# Reading a nanobody interface with a gp16 family protein

The starting design is a 114-residue nanobody (VHH) set against a largely helical surface of a gp16 family protein from Enterobacteriaceae.

Target sequence: MRANTIKLIHVARRSLGLDDETYRSMLASVVPGKSSCRDMSDAQLNKVLETMKTRGFSPVPRPKPVVPAGIAGKIRTIWTVMHRQGFVTRNDDAAIDAYVRRITRLRNGGEGVAKLVWLRDDHAMAVLETLKKWHMRCMLEHLPGNGLKPTYERTCERYQQLQSK

Starting nanobody: QVQLVESGGGLVQAGGSLRLSCAASGSIGGASGSGWYRQAPGKQRELVAAIFDDGGTNYADSVKGRFTLSRDNAKNTVYLQMNSLKPEDTAVYYCNVVSYGEYWGQGTQVTVSS

Computed backbone of the complex, before any changes:
Amino acid sequence: MRANTIKLIHVARRSLGLDDETYRSMLASVVPGKSSCRDMSDAQLNKVLETMKTRGFSPVPRPKPVVPAGIAGKIRTIWTVMHRQGFVTRNDDAAIDAYVRRITRLRNGGEGVAKLVWLRDDHAMAVLETLKKWHMRCMLEHLPGNGLKPTYERTCERYQQLQSK
Amino acid sequence: QVQLVESGGGLVQAGGSLRLSCAASGSIGGASGSGWYRQAPGKQRELVAAIFDDGGTNYADSVKGRFTLSRDNAKNTVYLQMNSLKPEDTAVYYCNVVSYGEYWGQGTQVTVSS
Repeated sequence: MRANTIKLIHVARRSLGLDDETYRSMLASVVPGKSSCRDMSDAQLNKVLETMKTRGFSPVPRPKPVVPAGIAGKIRTIWTVMHRQGFVTRNDDAAIDAYVRRITRLRNGGEGVAKLVWLRDDHAMAVLETLKKWHMRCMLEHLPGNGLKPTYERTCERYQQLQSK
Repeated sequence: QVQLVESGGGLVQAGGSLRLSCAASGSIGGASGSGWYRQAPGKQRELVAAIFDDGGTNYADSVKGRFTLSRDNAKNTVYLQMNSLKPEDTAVYYCNVVSYGEYWGQGTQVTVSS
């Protein structure tokens, strides 16, 4: 977290075109007495980043094209959709890996599988199907019953229409 | 803000039965996986049984054939039917639920007398 905040501050510095003198003056104006991120607390770093946002920095990184193959890619795609819909609060490898580890720990009674990319096909399919049903239930909590047995694809379509209103 | 409410523990004679319940309070959109762990005095917490959204289950070898896990999706409740109880089953039983996060109940005592 600290390291990510510092990285974003450096990205913001480049994006805003701040030379060193202007950058250090900005830091000192936000956190009196400090002209380097190394001397700042996590709270002070966040305040610096928020100030840079008010000066026009957008912290949304341009996503690299990801060409995930197979079941792991489907898991990442569903997770990304759930994040956009507000059902999960983080969309990074650490969050997905933590979920994978928790579910697989329940399945094998031991340590679980620590990373999504380490899942074998049988475990990966089980995680995928579990995630799809969890996602479907999250969406169904916001949808009126229509008397039909829900399917994942139809529930996704219905939820998207609700969000488009 | 999700709480798990466990019930059904208690004292029972060996060979007897108990049914544990774990109900989620608050909205979590359902659970991806849920089940029961137990911890006996002086021992590590161990998985007893788990059930998943795909219908799969996992049972510890020590409880297979004696314990049955079931789920009522409409009530967000998981049940553990414990039959043929042995003194070795004496432990605090914890409900565990995995959704976005991981949630634990406060634990319920099961004591099996000889």

Numbering runs sequentially along each chain, without an antibody scheme. All structures and binding outcomes here are computed, not measured.

The binder's CDR2 and framework residues Y37 and L47 gather around target L106, with CDR2 also reaching R107 and R137. CDR1 meets target Y99, I103 and R137, while CDR3 runs from target R102 and R105 to W79, V88, T89 and W134. Each mutant is compared with the parent, meaning the best design so far. All substitutions are in the binder.

## 1. F52->Y

In CDR2, F52 rests against target L106 and R107. What does F52->Y, which adds a hydroxyl to the ring, do?

Prediction: Binding is predicted to be much weaker, and the parent stays. The mutant cannot be placed reliably on the target. The hydroxyl may be awkward beside a nonpolar patch, but there are no contacts to confirm this.

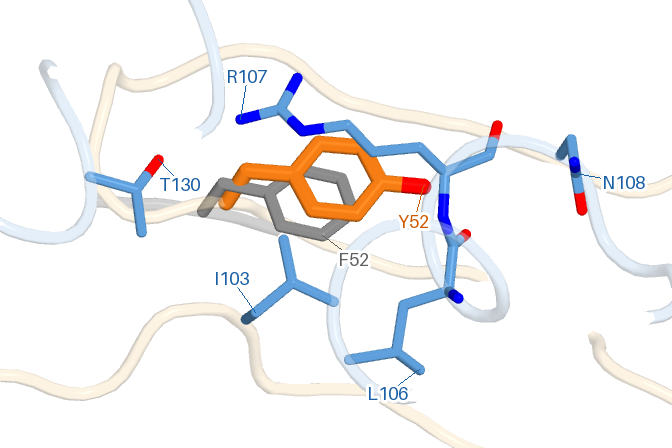
F52->Y overlaid on the parent's pose near target I103, L106 and R107, with the old side chain gray, the new one orange and target residues blue. Here and below, any dashes link polar atoms that lie close in one sampled model; a bond that most other predictions lack is treated as absent in the text.

## 2. S32->F

S32 in CDR1 hydrogen-bonds to target Y99 and touches Y99 and I103. How does S32->F fare among these neighbours?

Prediction: The modelled interface deteriorates sharply, so the substitution is dropped. No dependable pose emerges. Phenylalanine suits such neighbours chemically, but it is probably too large for the space.

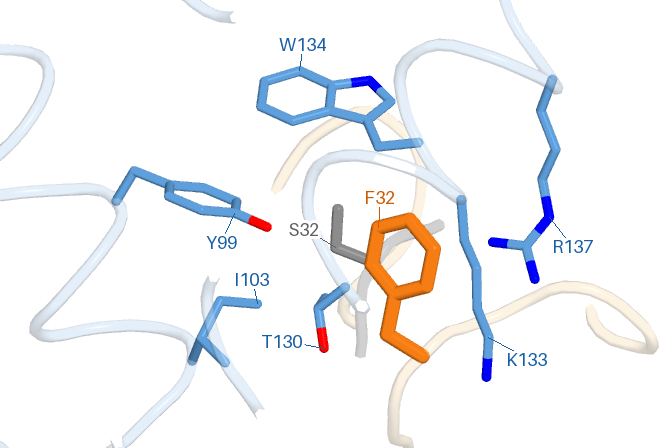
S32->F with target Y99, I103 and W134.

## 3. G33->A

G33 in CDR1 only grazes target I103 and L106. What follows from the single methyl group added by G33->A?

Prediction: Predicted affinity decreases greatly, and glycine stays. The binding pose becomes uncertain. Possibly there is no room for a side chain, or the loop needs a backbone shape that glycine adopts most easily.

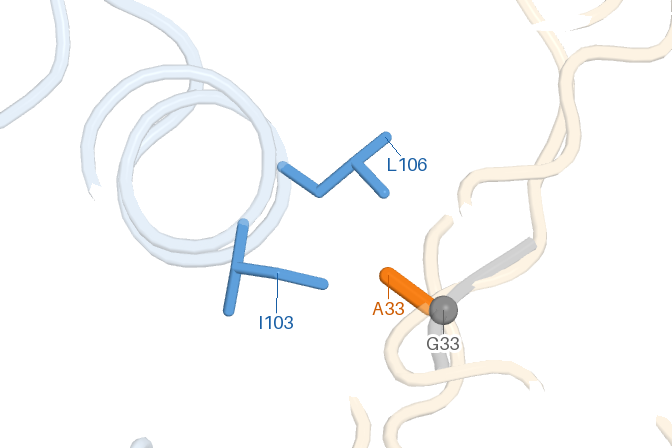
G33->A overlaid on the parent's pose beside target I103 and L106.

## 4. Y100->E

Y100 in CDR3 lies against target W79, V88, T89 and W134. It hydrogen-bonds to T89 and, through its backbone, to target R102. What happens when Y100->E trades the ring for a carboxylate?

Prediction: Predicted binding is much stronger, and this mutant becomes the parent. E100 gives up W134, keeps the other contacts and adds hydrogen bonds to the backbone of target T89 and R90. A carboxylate is a good acceptor for a loop's backbone NH groups, which likely explains the gain. Elsewhere, binder Y37 gains a hydrogen bond to target R105, and binder E102 a salt bridge with target R102.

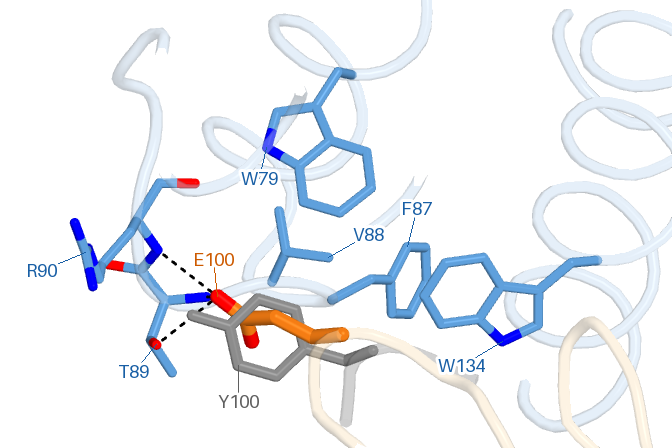
Y100->E with target W79, V88, T89, R90 and W134.

## 5. G33->L and E100->M

Binder G33 skims target I103 and L106, while E100 hydrogen-bonds to the target's loop at T89 and R90. How do two hydrophobic substitutions, G33->L and E100->M, perform together?

Prediction: The modelled interface deteriorates badly, and neither is kept. No trustworthy pose is found. Leucine occupies a position that already rejected alanine, and methionine cannot reproduce the carboxylate's hydrogen bonds, so either could be responsible.

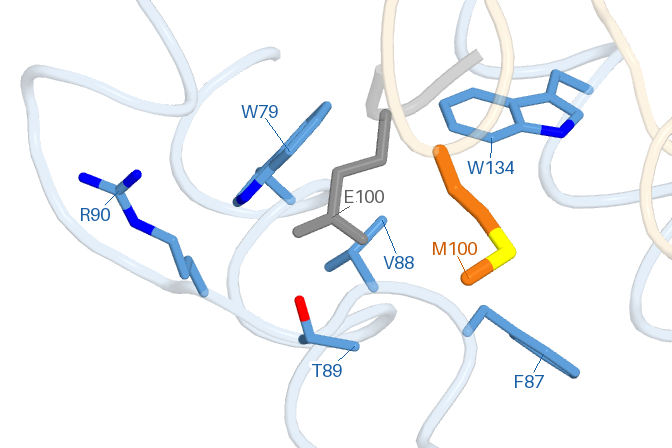
E100->M overlaid on the parent's pose near target W79, T89 and R90.

## 6. S99->M

Binder S99 in CDR3 sits against target W134. What does the longer, nonpolar side chain of S99->M bring?

Prediction: A large decrease in predicted affinity leaves the parent in place. M99 loses W134 and merely brushes target Y99, I103, T130 and R137, although binder L47 gains contact with target G109. Methionine seems unable to settle where the small serine fits.

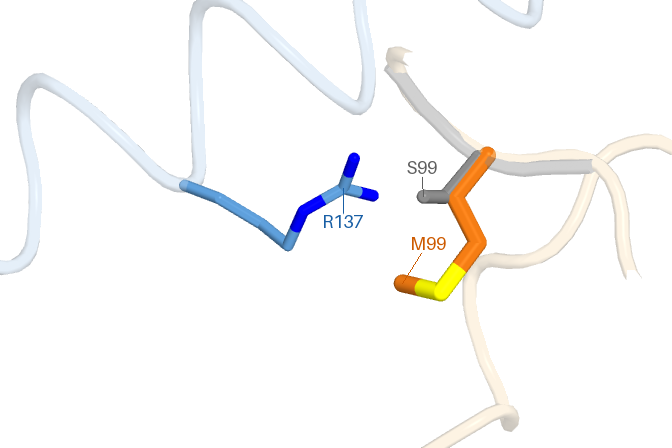
S99->M near target R137, with the parent overlaid on the mutant's pose.

## 7. A31->E and V98->L

The backbone of binder A31 hydrogen-bonds to target R137, and V98 in CDR3 nestles against target R102, I103 and L106. What is the effect of A31->E with V98->L?

Prediction: Predicted binding is far weaker, and both are discarded. E31 keeps the backbone bond but forms no salt bridge. L98 exchanges target L106 for Y99, binder F52 gains target I103, and binder Y37 loses its bond to target R105. Leucine may disturb the fit around L106, though its effect is not isolated.

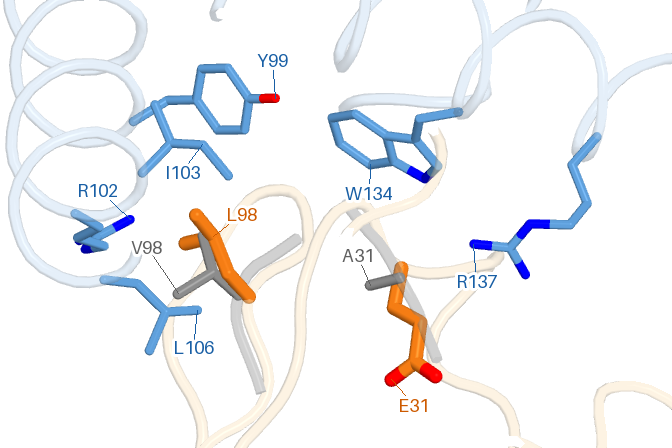
V98->L and A31->E with target Y99, R102, I103, L106 and R137.

## 8. F52->L and D54->W

Binder F52 contacts target L106 and R107, while D54 forms a salt bridge with R107 and touches target E129. How does CDR2 respond to F52->L and D54->W?

Prediction: Predicted affinity is about unchanged, and the parent is retained. L52 keeps both contacts and adds target I103. W54 gives up the salt bridge and spreads over target M125, A126, E129 and K133. Binder V98 loses target I103, and binder S99 loses W134, so gains and losses may cancel.

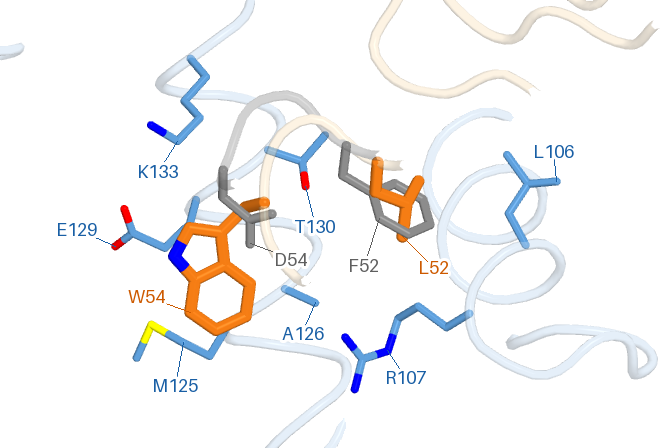
D54->W and F52->L with target L106, R107, M125, A126, E129 and K133.

## 9. G30->D and S99->T

Binder G30 bonds through its backbone to target R137, and binder S99 touches target W134. What comes of G30->D together with S99->T?

Prediction: The modelled interface deteriorates markedly, so the pair is set aside. D30 forms a salt bridge with target R137 and touches K133, but T99 loses W134 and the pose shifts. Binder S32 moves its hydrogen bond from target Y99 to T130, and binder Y37 loses its bond to target R105. The new salt bridge apparently cannot offset the rearrangement, which either substitution might cause.

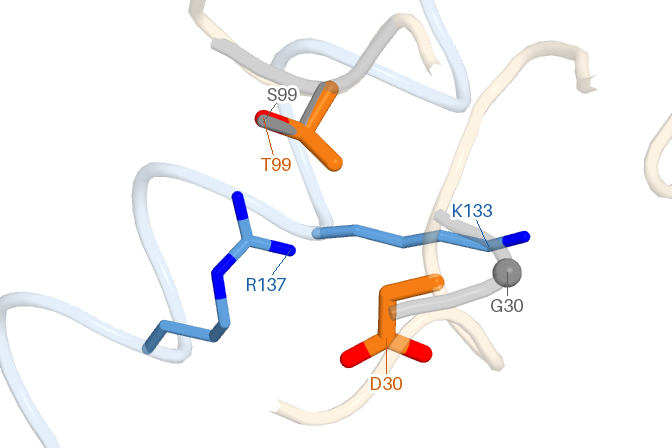
G30->D and S99->T near target K133 and R137, with the parent overlaid on the mutant's pose.

## 10. S32->P

In the parent, S32 hydrogen-bonds to target Y99 and touches Y99 and W134. What happens when S32->P replaces the hydroxyl with a ring?

Prediction: Predicted affinity increases, making this the new parent. P32 loses the hydrogen bond but fits against target Y99, I103 and W134. Binder L47, F52 and D54 also gain contacts with target G109, I103 and K133, respectively. Proline probably supplies nonpolar surface without phenylalanine's bulk, and it may steady CDR1.

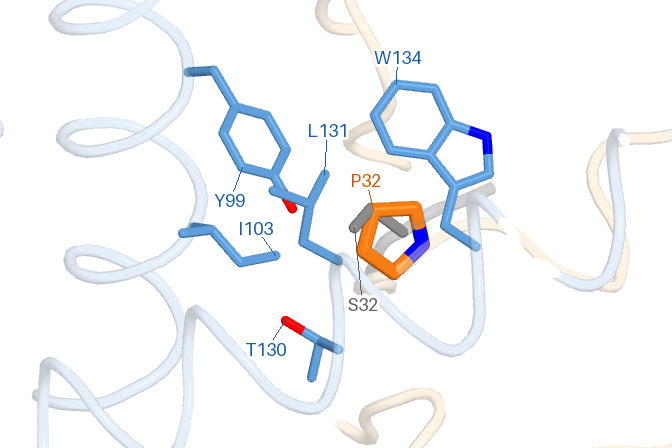
S32->P with target Y99, I103 and W134.

## 11. S34->A and D53->N

Binder S34 has only marginal contact with target L106. D53 in CDR2 touches target K133 and forms a salt bridge with R137. How do S34->A and D53->N change things?

Prediction: The modelled interface improves, and both substitutions are carried forward. A34 remains marginal, and binder V98 loses contact with target Y99. N53 gives up the salt bridge, hydrogen-bonds to the backbone of target T130 and lies against T130 and K133. Unlike aspartate, an amide can donate to a backbone carbonyl. That is a plausible source of the gain, but alanine may contribute too.

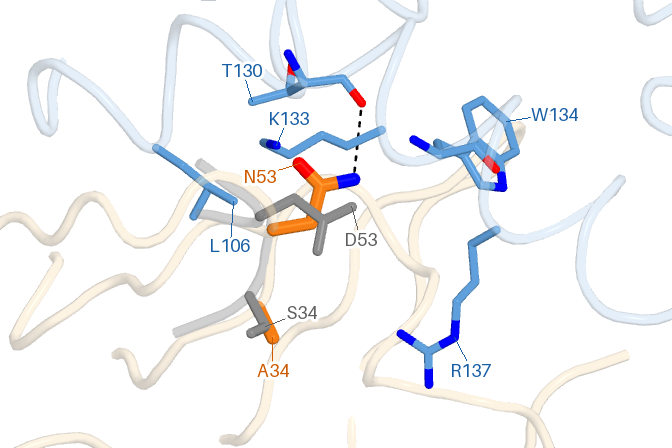
D53->N and S34->A with target L106, T130, K133 and R137.

## 12. N58->P and G101->R

N58 in CDR2 hydrogen-bonds to the backbone of target L106 and R107 and leans on R107. Binder G101 hardly reaches target R102. What do N58->P and G101->R do?

Prediction: Predicted binding is essentially the same, and the parent stands. P58 keeps contact with R107 without the hydrogen bonds, and R101 stays peripheral. Those bonds appear dispensable, at least in this combination.

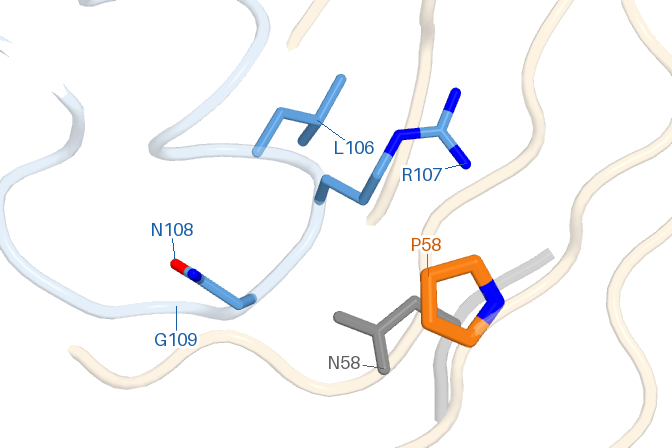
N58->P beside target L106, R107, N108 and G109.

## 13. P32->A and N58->G

Binder P32 contacts target Y99, I103 and W134, and N58 bonds to the target backbone at L106 and R107. What results from shrinking both, with P32->A and N58->G?

Prediction: Predicted affinity decreases steeply, and both are rejected. A32 no longer reaches W134, and G58 makes no lasting contact. Binder F52, D54 and V98 lose target I103, T130 and L106, respectively. The interface seems to loosen broadly, though the two effects cannot be separated.

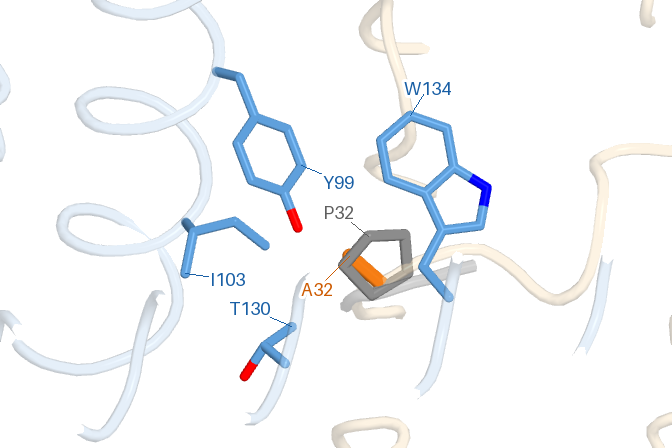
P32->A with target Y99, I103, T130 and W134.

## 14. S27->W and S99->N

S27 in CDR1 has no persistent target contact in the parent, while binder S99 touches target W134. How do S27->W and S99->N fare?

Prediction: The modelled interface holds about level, so the parent remains. W27 reaches target R137, C138 and E141, and N99 keeps W134, while binder V98 loses target I103. Added contact at the rim brings no evident net benefit. Asparagine may be tolerated because, unlike methionine or threonine, it preserves the W134 contact.

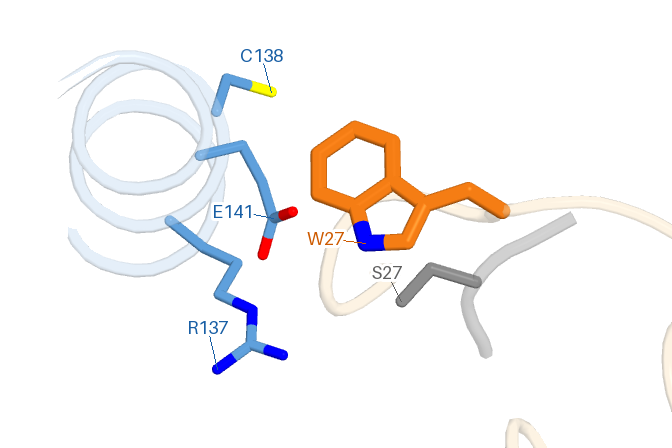
S27->W with target R137, C138 and E141.

## 15. N58->D and E100->V

Binder N58 bonds to the backbone of target L106 and R107. E100 touches target W79 and V88 and bonds to T89 and R90. What is the result of N58->D with E100->V?

Prediction: Predicted binding is much weaker, and the parent is kept. D58 only skims R107, with no salt bridge. V100 retains its backbone bond to target R102 and touches W134, but loses W79 and the whole loop. Binder V98 also loses target L106. Losing the loop bonds is a likely cause, although aspartate may add to the cost.

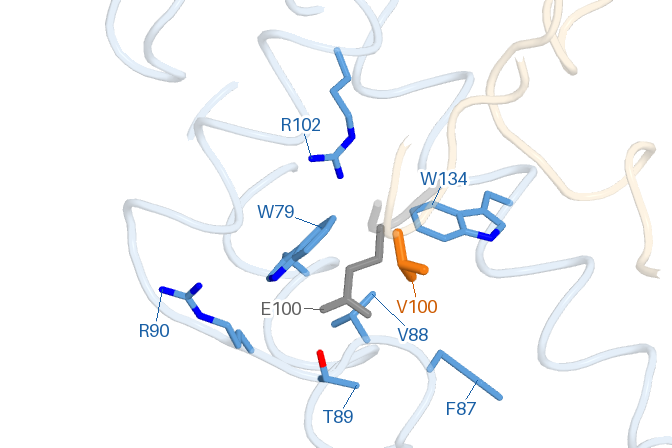
E100->V with target W79, V88, T89, R90, R102 and W134.

## 16. F52->Y

Binder F52 now contacts target I103 as well as L106 and R107. What does F52->Y do in this parent?

Prediction: Predicted affinity decreases, so phenylalanine stays. This time the mutant has a defined pose, in which Y52 keeps all three contacts and adds a hydrogen bond to the backbone of target R107. Binder E102 no longer packs against target R102. These contacts do not clearly explain the decline, though burying a hydroxyl may cost more than the bond returns.

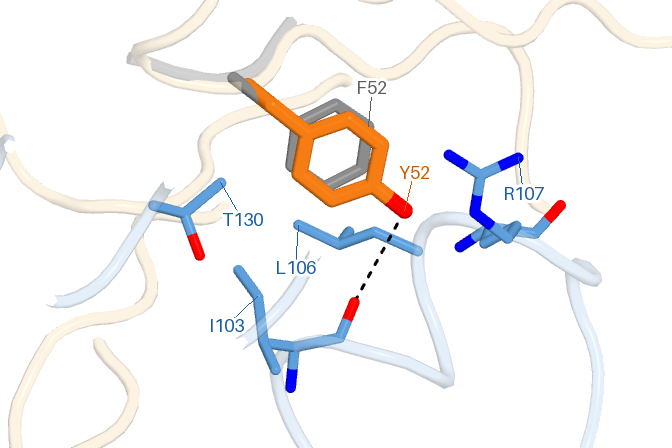
F52->Y with target I103, L106, R107 and T130.

## 17. N58->S

Binder N58 touches target R107 and bonds to the backbone of both L106 and R107. What changes with the shorter polar side chain of N58->S?

Prediction: Predicted binding barely changes, and the substitution is not adopted. S58 keeps only the bond to the R107 backbone, and binder V98 loses target L106. As with proline, a partial hold on R107 seems to suffice.

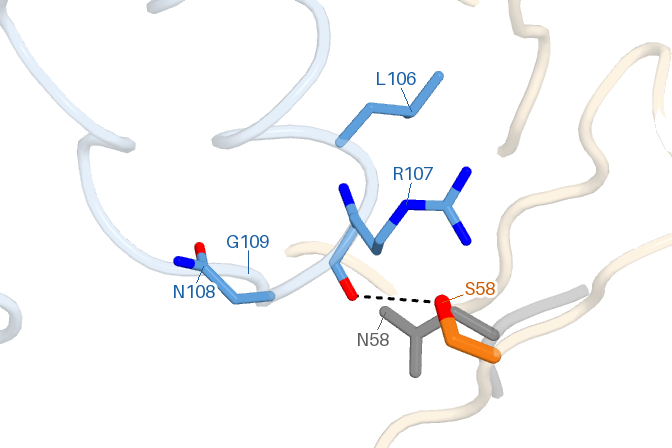
N58->S beside target L106, R107, N108 and G109.

## The best design and what this target wants

The best design is mutant 11, carrying S32->P, S34->A, D53->N and Y100->E. Its interface is modelled with confidence, and its predicted binding is much stronger than that of the starting design.

Final nanobody: QVQLVESGGGLVQAGGSLRLSCAASGSIGGAPGAGWYRQAPGKQRELVAAIFNDGGTNYADSVKGRFTLSRDNAKNTVYLQMNSLKPEDTAVYYCNVVSEGEYWGQGTQVTVSS

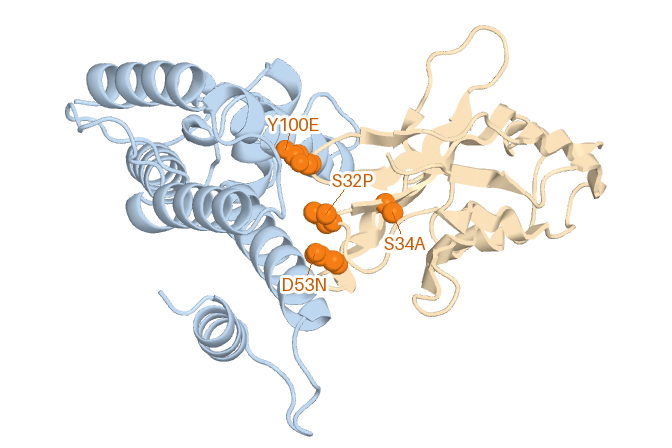
The final complex, with the target pale blue, the binder pale orange and side chains that differ from the start as orange spheres.

The predictions favor close nonpolar packing around target Y99, I103, L106 and W134. The binder supplies it through a compact proline at 32, phenylalanine at 52 and valine at 98, with Y37, L47 and A50 surrounding target L106. Binder position 33 does best as glycine, and 99 as a small polar residue that keeps contact with target W134.

Around that core, the predictions favor hydrogen bonds to the target's backbone. Glutamate at binder 100, engaging target T89 and R90, gives the clearest gain in modelled affinity. Asparagine at 53, bonding to target T130, is favored together with alanine at 34. Position 58 appears to accept asparagine, serine or proline, each keeping some hold on target R107. Binder D54 and E102 retain salt bridges with target R107 and R105.

The predictions argue against bulk at binder 32, a side chain at 33, tyrosine at 52 and methionine at 99. Mutants with a nonpolar residue at 100 also fare poorly, though each carries a second substitution. The target's many arginines do not make every acid useful, since mutants adding one at 30, 31 or 58, again in pairs, all have much weaker predicted binding.